Q: How does a binder grip a site made largely of leucine, isoleucine and other greasy side chains, spread over helix, strand and loop, with a few positive charges among them?

A: It has to cover nonpolar surface closely without crowding it or stranding polar groups away from water. The target here is a DUF2922 domain-containing protein from Lactobacillales, and the binder is a nanobody. All structures and binding outcomes are a computer model's predictions, not measurements.

Q: The target sequence is: MTHHTFVEKKLHLRFKGSDRKTKNLIISRPKDKLKKDSANIAMESIIGAKLFEKDGVQLYEGRRDAYYKTRRVDVFL

The starting nanobody is: QLQLVESGGGLVQAGGSMRLSCAASRNVDFNVVGWHRQAPGKQRELVAKIEDGRINYADSVKGRFTISRDNTKNTVYLQMNSLKVEDTAVYYCAALSYELVHAYWGQGTQVTVSS

Here is the predicted structure of the unmutated complex.
Amino acid sequence: MTHHTFVEKKLHLRFKGSDRKTKNLIISRPKDKLKKDSANIAMESIIGAKLFEKDGVQLYEGRRDAYYKTRRVDVFL
Amino acid sequence: QLQLVESGGGLVQAGGSMRLSCAASRNVDFNVVGWHRQAPGKQRELVAKIEDGRINYADSVKGRFTISRDNTKNTVYLQMNSLKVEDTAVYYCAALSYELVHAYWGQGTQVTVSS
């Protein structure tokens, strides 16, 4: 049995929906080192495309923030 | 620069059919694709989308419009049947790539349904 490590890095783009609640768009294979300006441009493009509505709510109407979330699993058995 | 280009619009009589196409200028895997329309004096509305294999339609077009895609041609289609004067609008395609972390939309194509 071999030891190995799994690392999962995901980009979280948080938006405000038309219902004023936070909506999270998660990108599983993000570009590393996405800078503030590039993230803002990306989020504005997603808002402008208006591809996301559920039950009368526009999911991505405004920007909130963006962050990377990293999950590490060390399998030792 | 990646571009989306709509085609297939024009003039059609009520009850007729028309097929719109939206081609990407280069080979990109889009995770969400869709069509919007904007009639004169109205807000832009989502007509149809494909998101992770799930298809959704606006209630006003269900049963008359069909969205599809051909990944080998990087093209998204909107088949419009049983057209009504109320379907008259500029139709825009839009697409989101998770890999590029970016969404795109085209310049629009006019669809005019005459009575």
């Amino acid at each position: 049995m071999t030891h190995h490590t799994f690392v999962e890095k995901k980009l979280h783009l948080r938006f405000k929906g038309s219902d004023r609640k936070t909506k999270n768009l998660i990108i599983s294979r993000p570009k590393d080192k996405l800078k503030k300006d590039s993230a803002n441009i990306a989020m504005e493009s997603i808002i402008g495309a208006k591809l996301f509505e559920k039950d009368g709510v526009q999911l991505y109407e405004g920007r909130r923030d963006a962050y990377y979330k990293t999950r590490r699993v060390d399998v030792f058995l | 620069q990646l571009q989306l280009v709509e085609s297939g619009g024009g003039l059609v009589q009520a009850g007729g059919s028309m097929r719109l196409s939206c081609a990407a200028s280069r080979n990109v895997d889009f995770n969400v694709v869709g069509w919007h329309r904007q009639a004169p004096g109205k807000q832009r509305e989502l007509v149809a989308k494909i998101e992770d294999g799930r298809i959704n339609y606006a209630d006003s077009v269900k049963g008359r419009f069909t969205i599809s895609r051909d990944n080998t041609k990087n093209t998204v289609y909107l088949q419009m049947n049983s057209l009504k004067v109320e379907d008259t609008a500029v139709y825009y395609c839009a697409a989101l790539s998770y890999e590029l972390v970016h969404a795109y939309w085209g310049q629009g194509t006019q669809v005019t349904v005459s009575s």

Numbering runs sequentially along each chain, not by an antibody scheme. What does the nanobody replacement V33Y do?

A: V33, in CDR1, only grazes target L51. The mutant is predicted to bind better and becomes the current lead. Tyrosine also just grazes L51, so the benefit is probably indirect: binder L46 now rests against L51, while binder H36 loses its packing there and binder V101 leaves target A42.

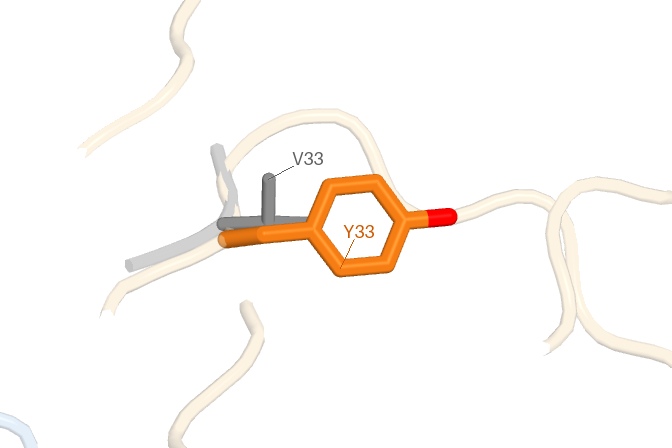
V33Y is shown with the old side chain gray and the new one orange; target residues, blue in close-ups, are too distant to appear here. Here and below, any dashes link polar atoms that lie close in one sampled model; only those that persist from model to model count as bonds in the text.

Q: Keeping Y33, what about A95M with E99W?

A: Both lie in CDR3, where A95 brushes target L51 and E99 brushes target K31. The pair is strongly disfavored by the calculation and is dropped. No reliable bound arrangement emerges. Either larger side chain might disturb the loop, but their effects cannot be separated.

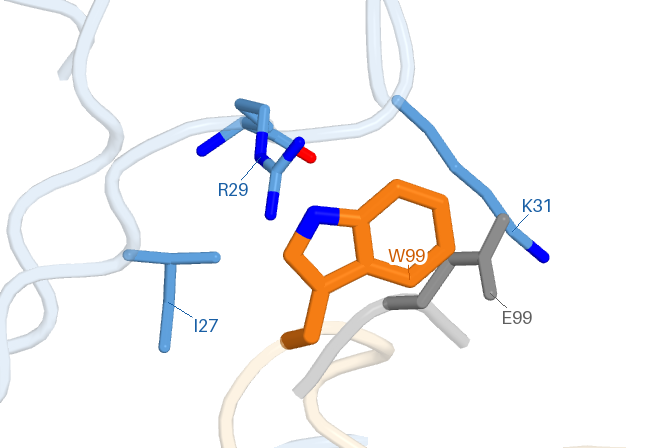
E99W is shown with target I27, R29 and K31.

Q: How does Y98F fare?

A: Y98, in CDR3, lies against target I27 on a strand. The modelled interaction gets weaker, so tyrosine stays. Phenylalanine keeps I27 and adds target L25, so the contacts do not explain the loss, though the result suggests that the hydroxyl contributes something.

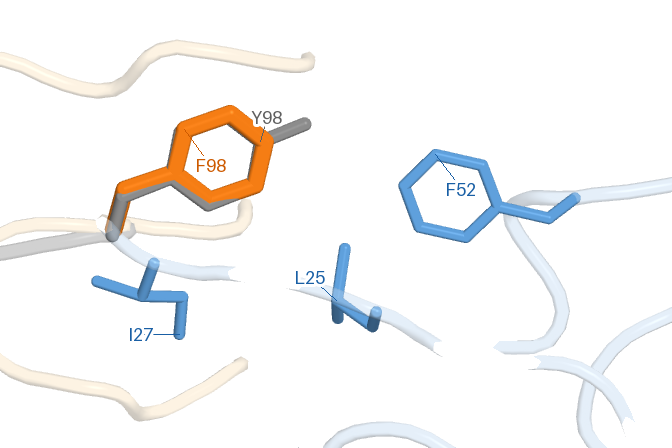
Y98F is shown with target L25, I27 and F52.

Q: And H102S?

A: H102, also in CDR3, rests on the target's helical residue S45. This mutant is predicted to bind much worse. Serine only skims target A42 and S45, and is probably too short to cover the helix as a ring can.

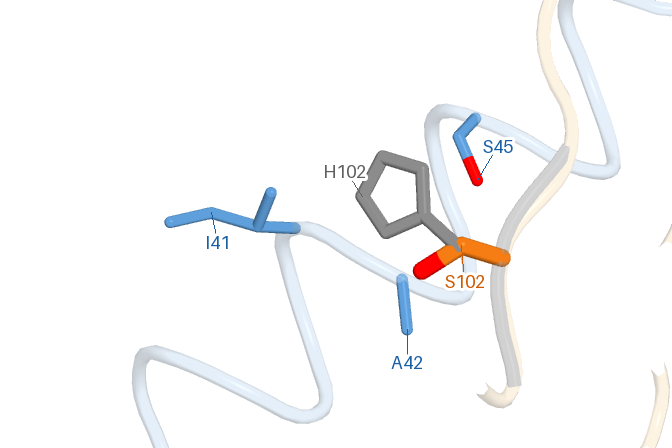
H102S appears beside target I41, A42 and S45.

Q: What happens with E99D, which keeps the charge?

A: E99 has only a glancing contact with target K31. The replacement is predicted to be harmful and is not kept. Aspartate makes the same faint contact, leaving no clear structural reason for the difference.

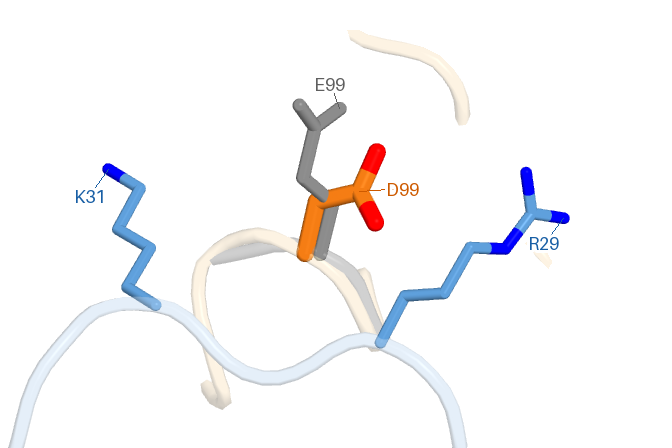
E99D is shown with target R29 and K31.

Q: What does V101P do?

A: V101 of CDR3 nestles among target L11, I27 and L34, a hydrophobic cluster. The mutant is far inferior by the score. Proline retains those neighbors and adds target L13, but binder W105 comes away from target S45. Proline restricts the backbone and removes its amide hydrogen, which may cost more than the extra packing returns.

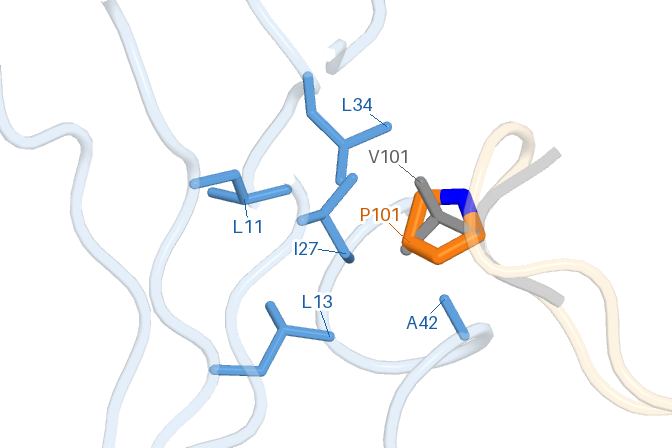
V101P is drawn among target L11, L13, I27, L34 and A42.

Q: Suppose V32R and V101W come together?

A: V32, in CDR1, sits against target L51 and F52, while V101 occupies the L11, I27 and L34 cluster. The modelled interaction gets much weaker, and the nanobody has no dependable placement. Arginine brings charge to a greasy patch and tryptophan may overfill the cluster; either or both could be responsible.

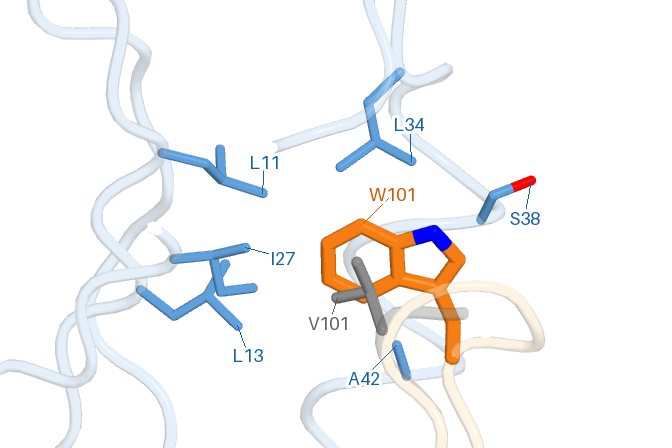
V101W is shown with target L11, L13, I27, L34, S38 and A42.

Q: And G34P with V101E?

A: G34, in CDR1, hardly reaches target L51, and V101 again starts against target L11, I27 and L34. This pair is predicted to be very harmful. The bound geometry is uncertain, so new contacts cannot be assigned. Proline could strain the backbone, and glutamate would put charge among hydrocarbons, but neither is tested alone.

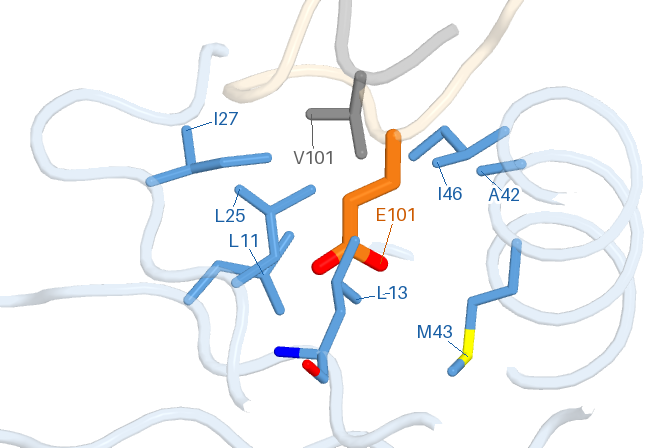
V101E is laid onto the earlier design's pose, with target L11, L13, L25, I27, A42, M43 and I46.

Q: How about the neutral amide of E99N?

A: The current lead still has E99 just brushing target K31, and against it the mutant is predicted to bind much worse. Asparagine grazes target R29 and K31, and binder H36 loses its packing against target K50. Lost attraction to the basic loop may contribute, although aspartate's result shows that charge alone is not enough.

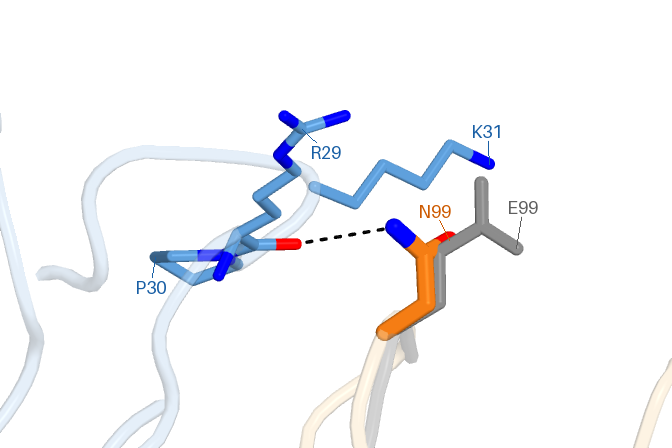
E99N appears with target R29, P30 and K31.

Q: What follows from adding a hydroxyl with A103S?

A: A103, in CDR3, fits against target S45 and I46, and its backbone hydrogen-bonds to S45. The calculation strongly disfavors the replacement and gives no trustworthy complex. Such a close approach to the helix may leave little room for a hydroxyl, or no partner for it.

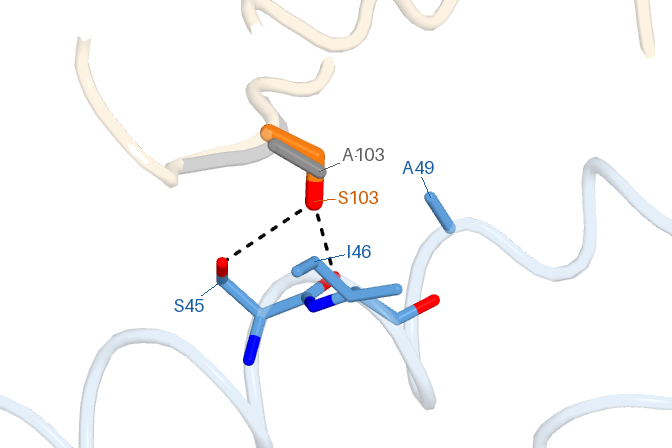
A103S is shown with target S45, I46 and A49.

Q: What about Y98I?

A: Y98 leans on target I27. With isoleucine the modelled interaction gets far weaker, and no binding mode is well defined. Hydrophobicity alone seems insufficient here, perhaps because a branched chain lacks the ring's reach and flat face.

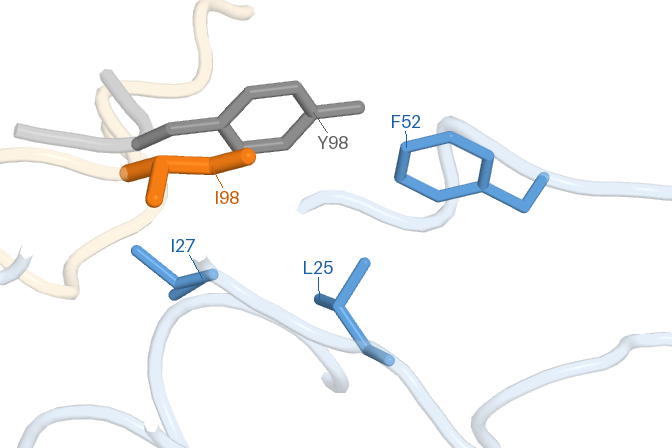
Y98I is overlaid on the earlier design's pose, with target L25, I27 and F52.

Q: And Y98V?

A: This replaces the same tyrosine on target I27, and it too is predicted to bind much worse. Its position on the target is unresolved. Valine is shorter still and also branches near the backbone, so the result fits a need for the aromatic shape.

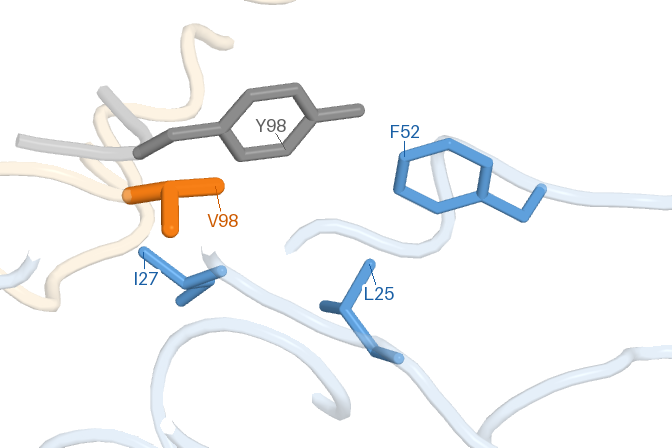
Y98V is overlaid on the earlier design's pose, with target L25, I27 and F52.

Q: What do E99Y and H102Y do together?

A: Beforehand, E99 skims target K31 and H102 rests on target S45. The double mutant is favored by the calculation and becomes the current lead, with Y33 retained. Y99 lies against target P30 and K31 and forms a backbone-to-backbone hydrogen bond with K31. Y102 covers target I41, A42 and S45. Binder V101 also gains target P30, while binder W105 loses S45. The broad rings plausibly cover loop and helix more fully, but this comparison cannot divide the credit between them.

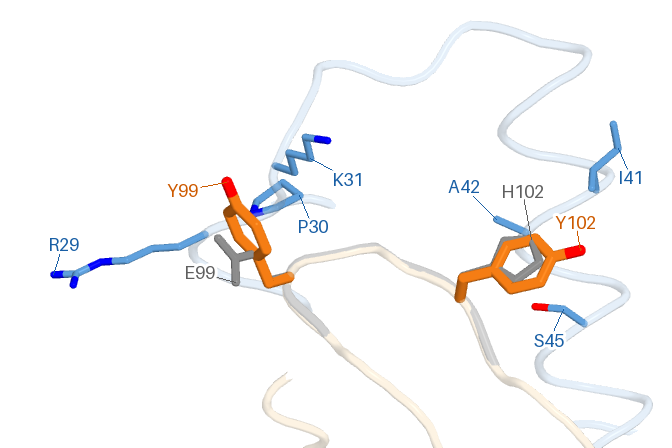
H102Y and E99Y are shown with target R29, P30, K31, I41, A42 and S45.

Q: On that background, what does Y98E do?

A: Y98 still contacts target I27. The replacement is predicted to be very harmful, with no credible docked arrangement. A carboxylate is probably a poor substitute for a ring on this nonpolar stretch of strand, even with target R29 nearby.

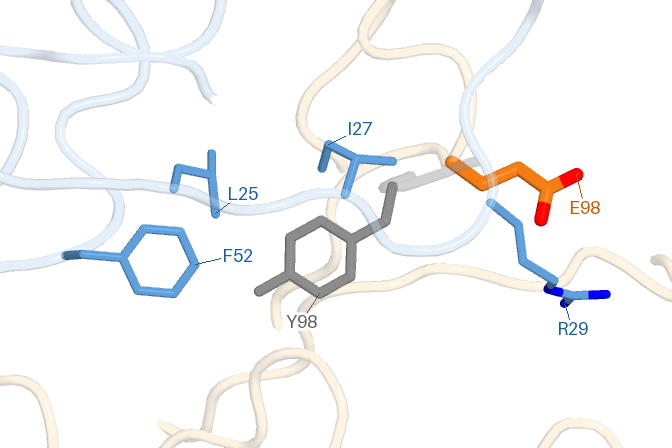
Y98E appears with target L25, I27, R29 and F52.

Q: And V101D?

A: V101 now touches target L11, I27, P30 and L34. By the score, the mutant is far inferior to the current lead, and its contacts cannot be read reliably. Aspartate is close to valine in size, which points to the cost of taking a charge out of water and into a hydrophobic cluster.

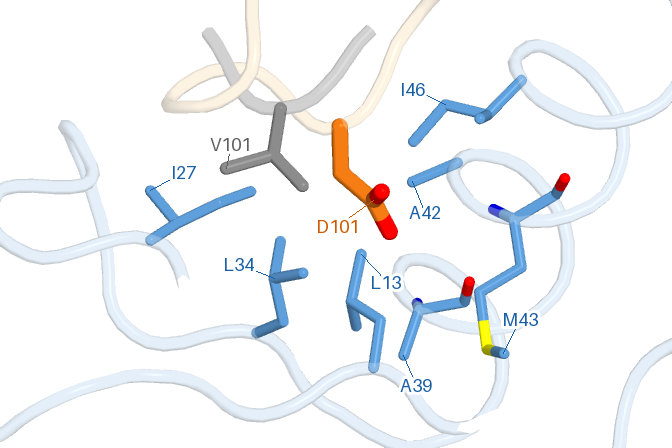
V101D is laid onto the earlier design's pose, with target L13, I27, L34, A39, A42, M43 and I46.

Q: How does Y99L compare?

A: Y99 covers target P30 and K31 and makes the backbone hydrogen bond to K31. The mutant is predicted to bind worse, so tyrosine remains. Leucine merely brushes target R29 and K31, the hydrogen bond disappears, and binder V101 loses P30. The ring may help hold the two backbones where they can pair.

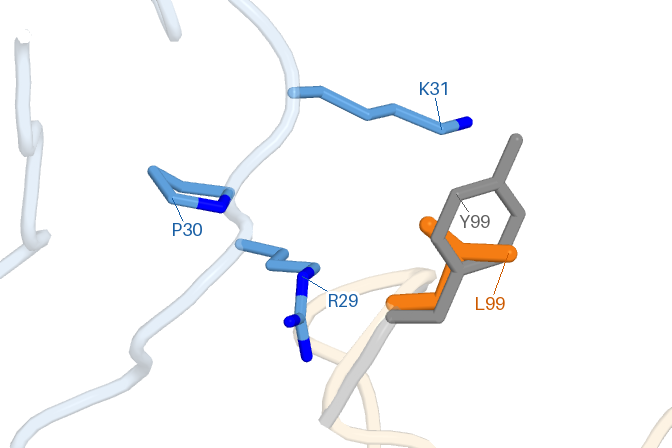
Y99L is shown with target R29, P30 and K31.

Q: What about A94V?

A: A94, at the start of CDR3, touches target L51. The modelled interaction gets stronger, and this mutant becomes the current lead. Valine keeps L51 and also reaches target A49, probably filling a small nonpolar gap. Elsewhere, binder V101 regains target A42 and binder A103 loses target I46, suggesting a small shift in how the loop sits.

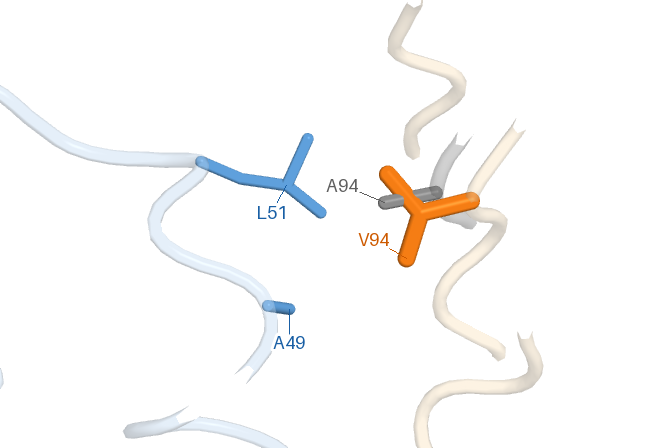
A94V appears beside target A49 and L51.

Q: From there, what happens with K49Y and V94W?

A: Binder K49, in CDR2, lies against target L51 and hydrogen-bonds to its backbone, while V94 contacts target A49 and L51. The pair is heavily disfavored by the calculation, and no convincing complex results. Losing lysine's hydrogen bond could matter, as could forcing tryptophan into a space that suits valine, but neither cause is isolated.

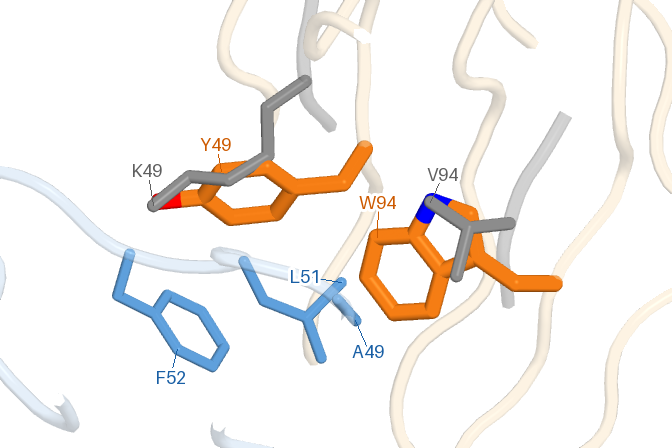
K49Y and V94W are shown with target A49, L51 and F52.

Q: What does Y99L do with V94 present?

A: Y99 again starts against target P30 and K31, with its backbone bonded to K31. The replacement is again predicted to be harmful and is not kept. Leucine does pack against K31 this time, but it lacks the P30 contact and the hydrogen bond, and binder Y102 loses target I41. On both backgrounds, tyrosine seems to seat the loop better.

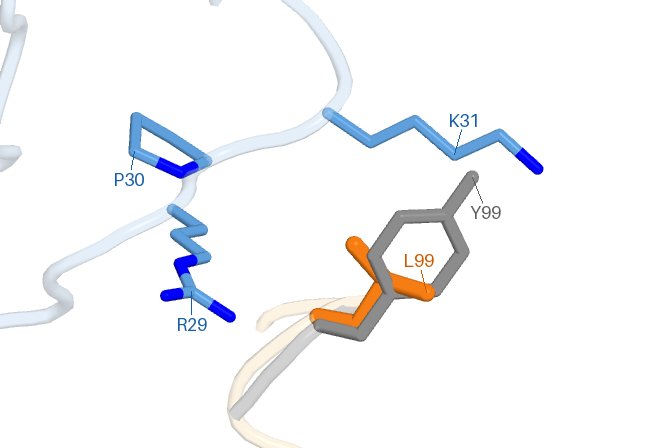
Y99L is drawn with target R29, P30 and K31.

Q: Which design is best overall?

A: The one carrying V33Y, A94V, E99Y and H102Y. It is predicted to bind far better than the starting nanobody, and its interface is modelled with confidence.

Its sequence is: QLQLVESGGGLVQAGGSMRLSCAASRNVDFNVYGWHRQAPGKQRELVAKIEDGRINYADSVKGRFTISRDNTKNTVYLQMNSLKVEDTAVYYCVALSYYLVYAYWGQGTQVTVSS

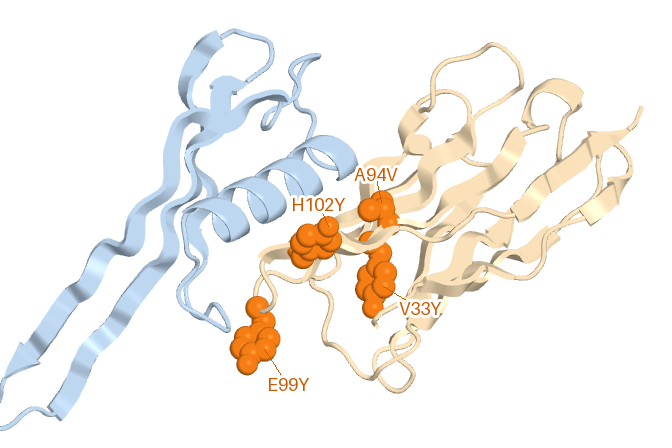
The whole final complex is shown with the target pale blue, the binder pale orange and the side chains that differ from the start as orange spheres.

Q: What, then, does this target want from a binder?

A: The predictions favor closely fitted nonpolar contacts, mostly from CDR3, supported by hydrogen bonds involving backbone atoms. Compact valine at binder position 101 suits the cluster of target L11, I27, L34 and A42. Tyrosine is the preferred residue among those tried at 98, against target I27, and at 99, against target P30 and K31. Another at 102 covers the helix, although its benefit is seen only together with Y99. Small A103 sits close enough to hydrogen-bond to target S45 through its backbone.

Around target A49 to F52, the favored design uses binder V32, L46, V94, L96 and W105 for packing, while binder H36 and K49 hydrogen-bond to the target's backbone. The modest step from alanine to valine at 94 is favored, and Y33 appears to help indirectly.

The predictions argue against charge or proline at 101, aliphatic or acidic residues at 98, serine at 102 or 103, and aspartate, asparagine or leucine at 99. Tryptophan at 94, 99 or 101 is suspect too, though it appears only in double mutants. Added contacts do not guarantee a better prediction, as Y98F and V101P show: the calculation favors side chains whose size, shape and polarity all suit their patch of the target.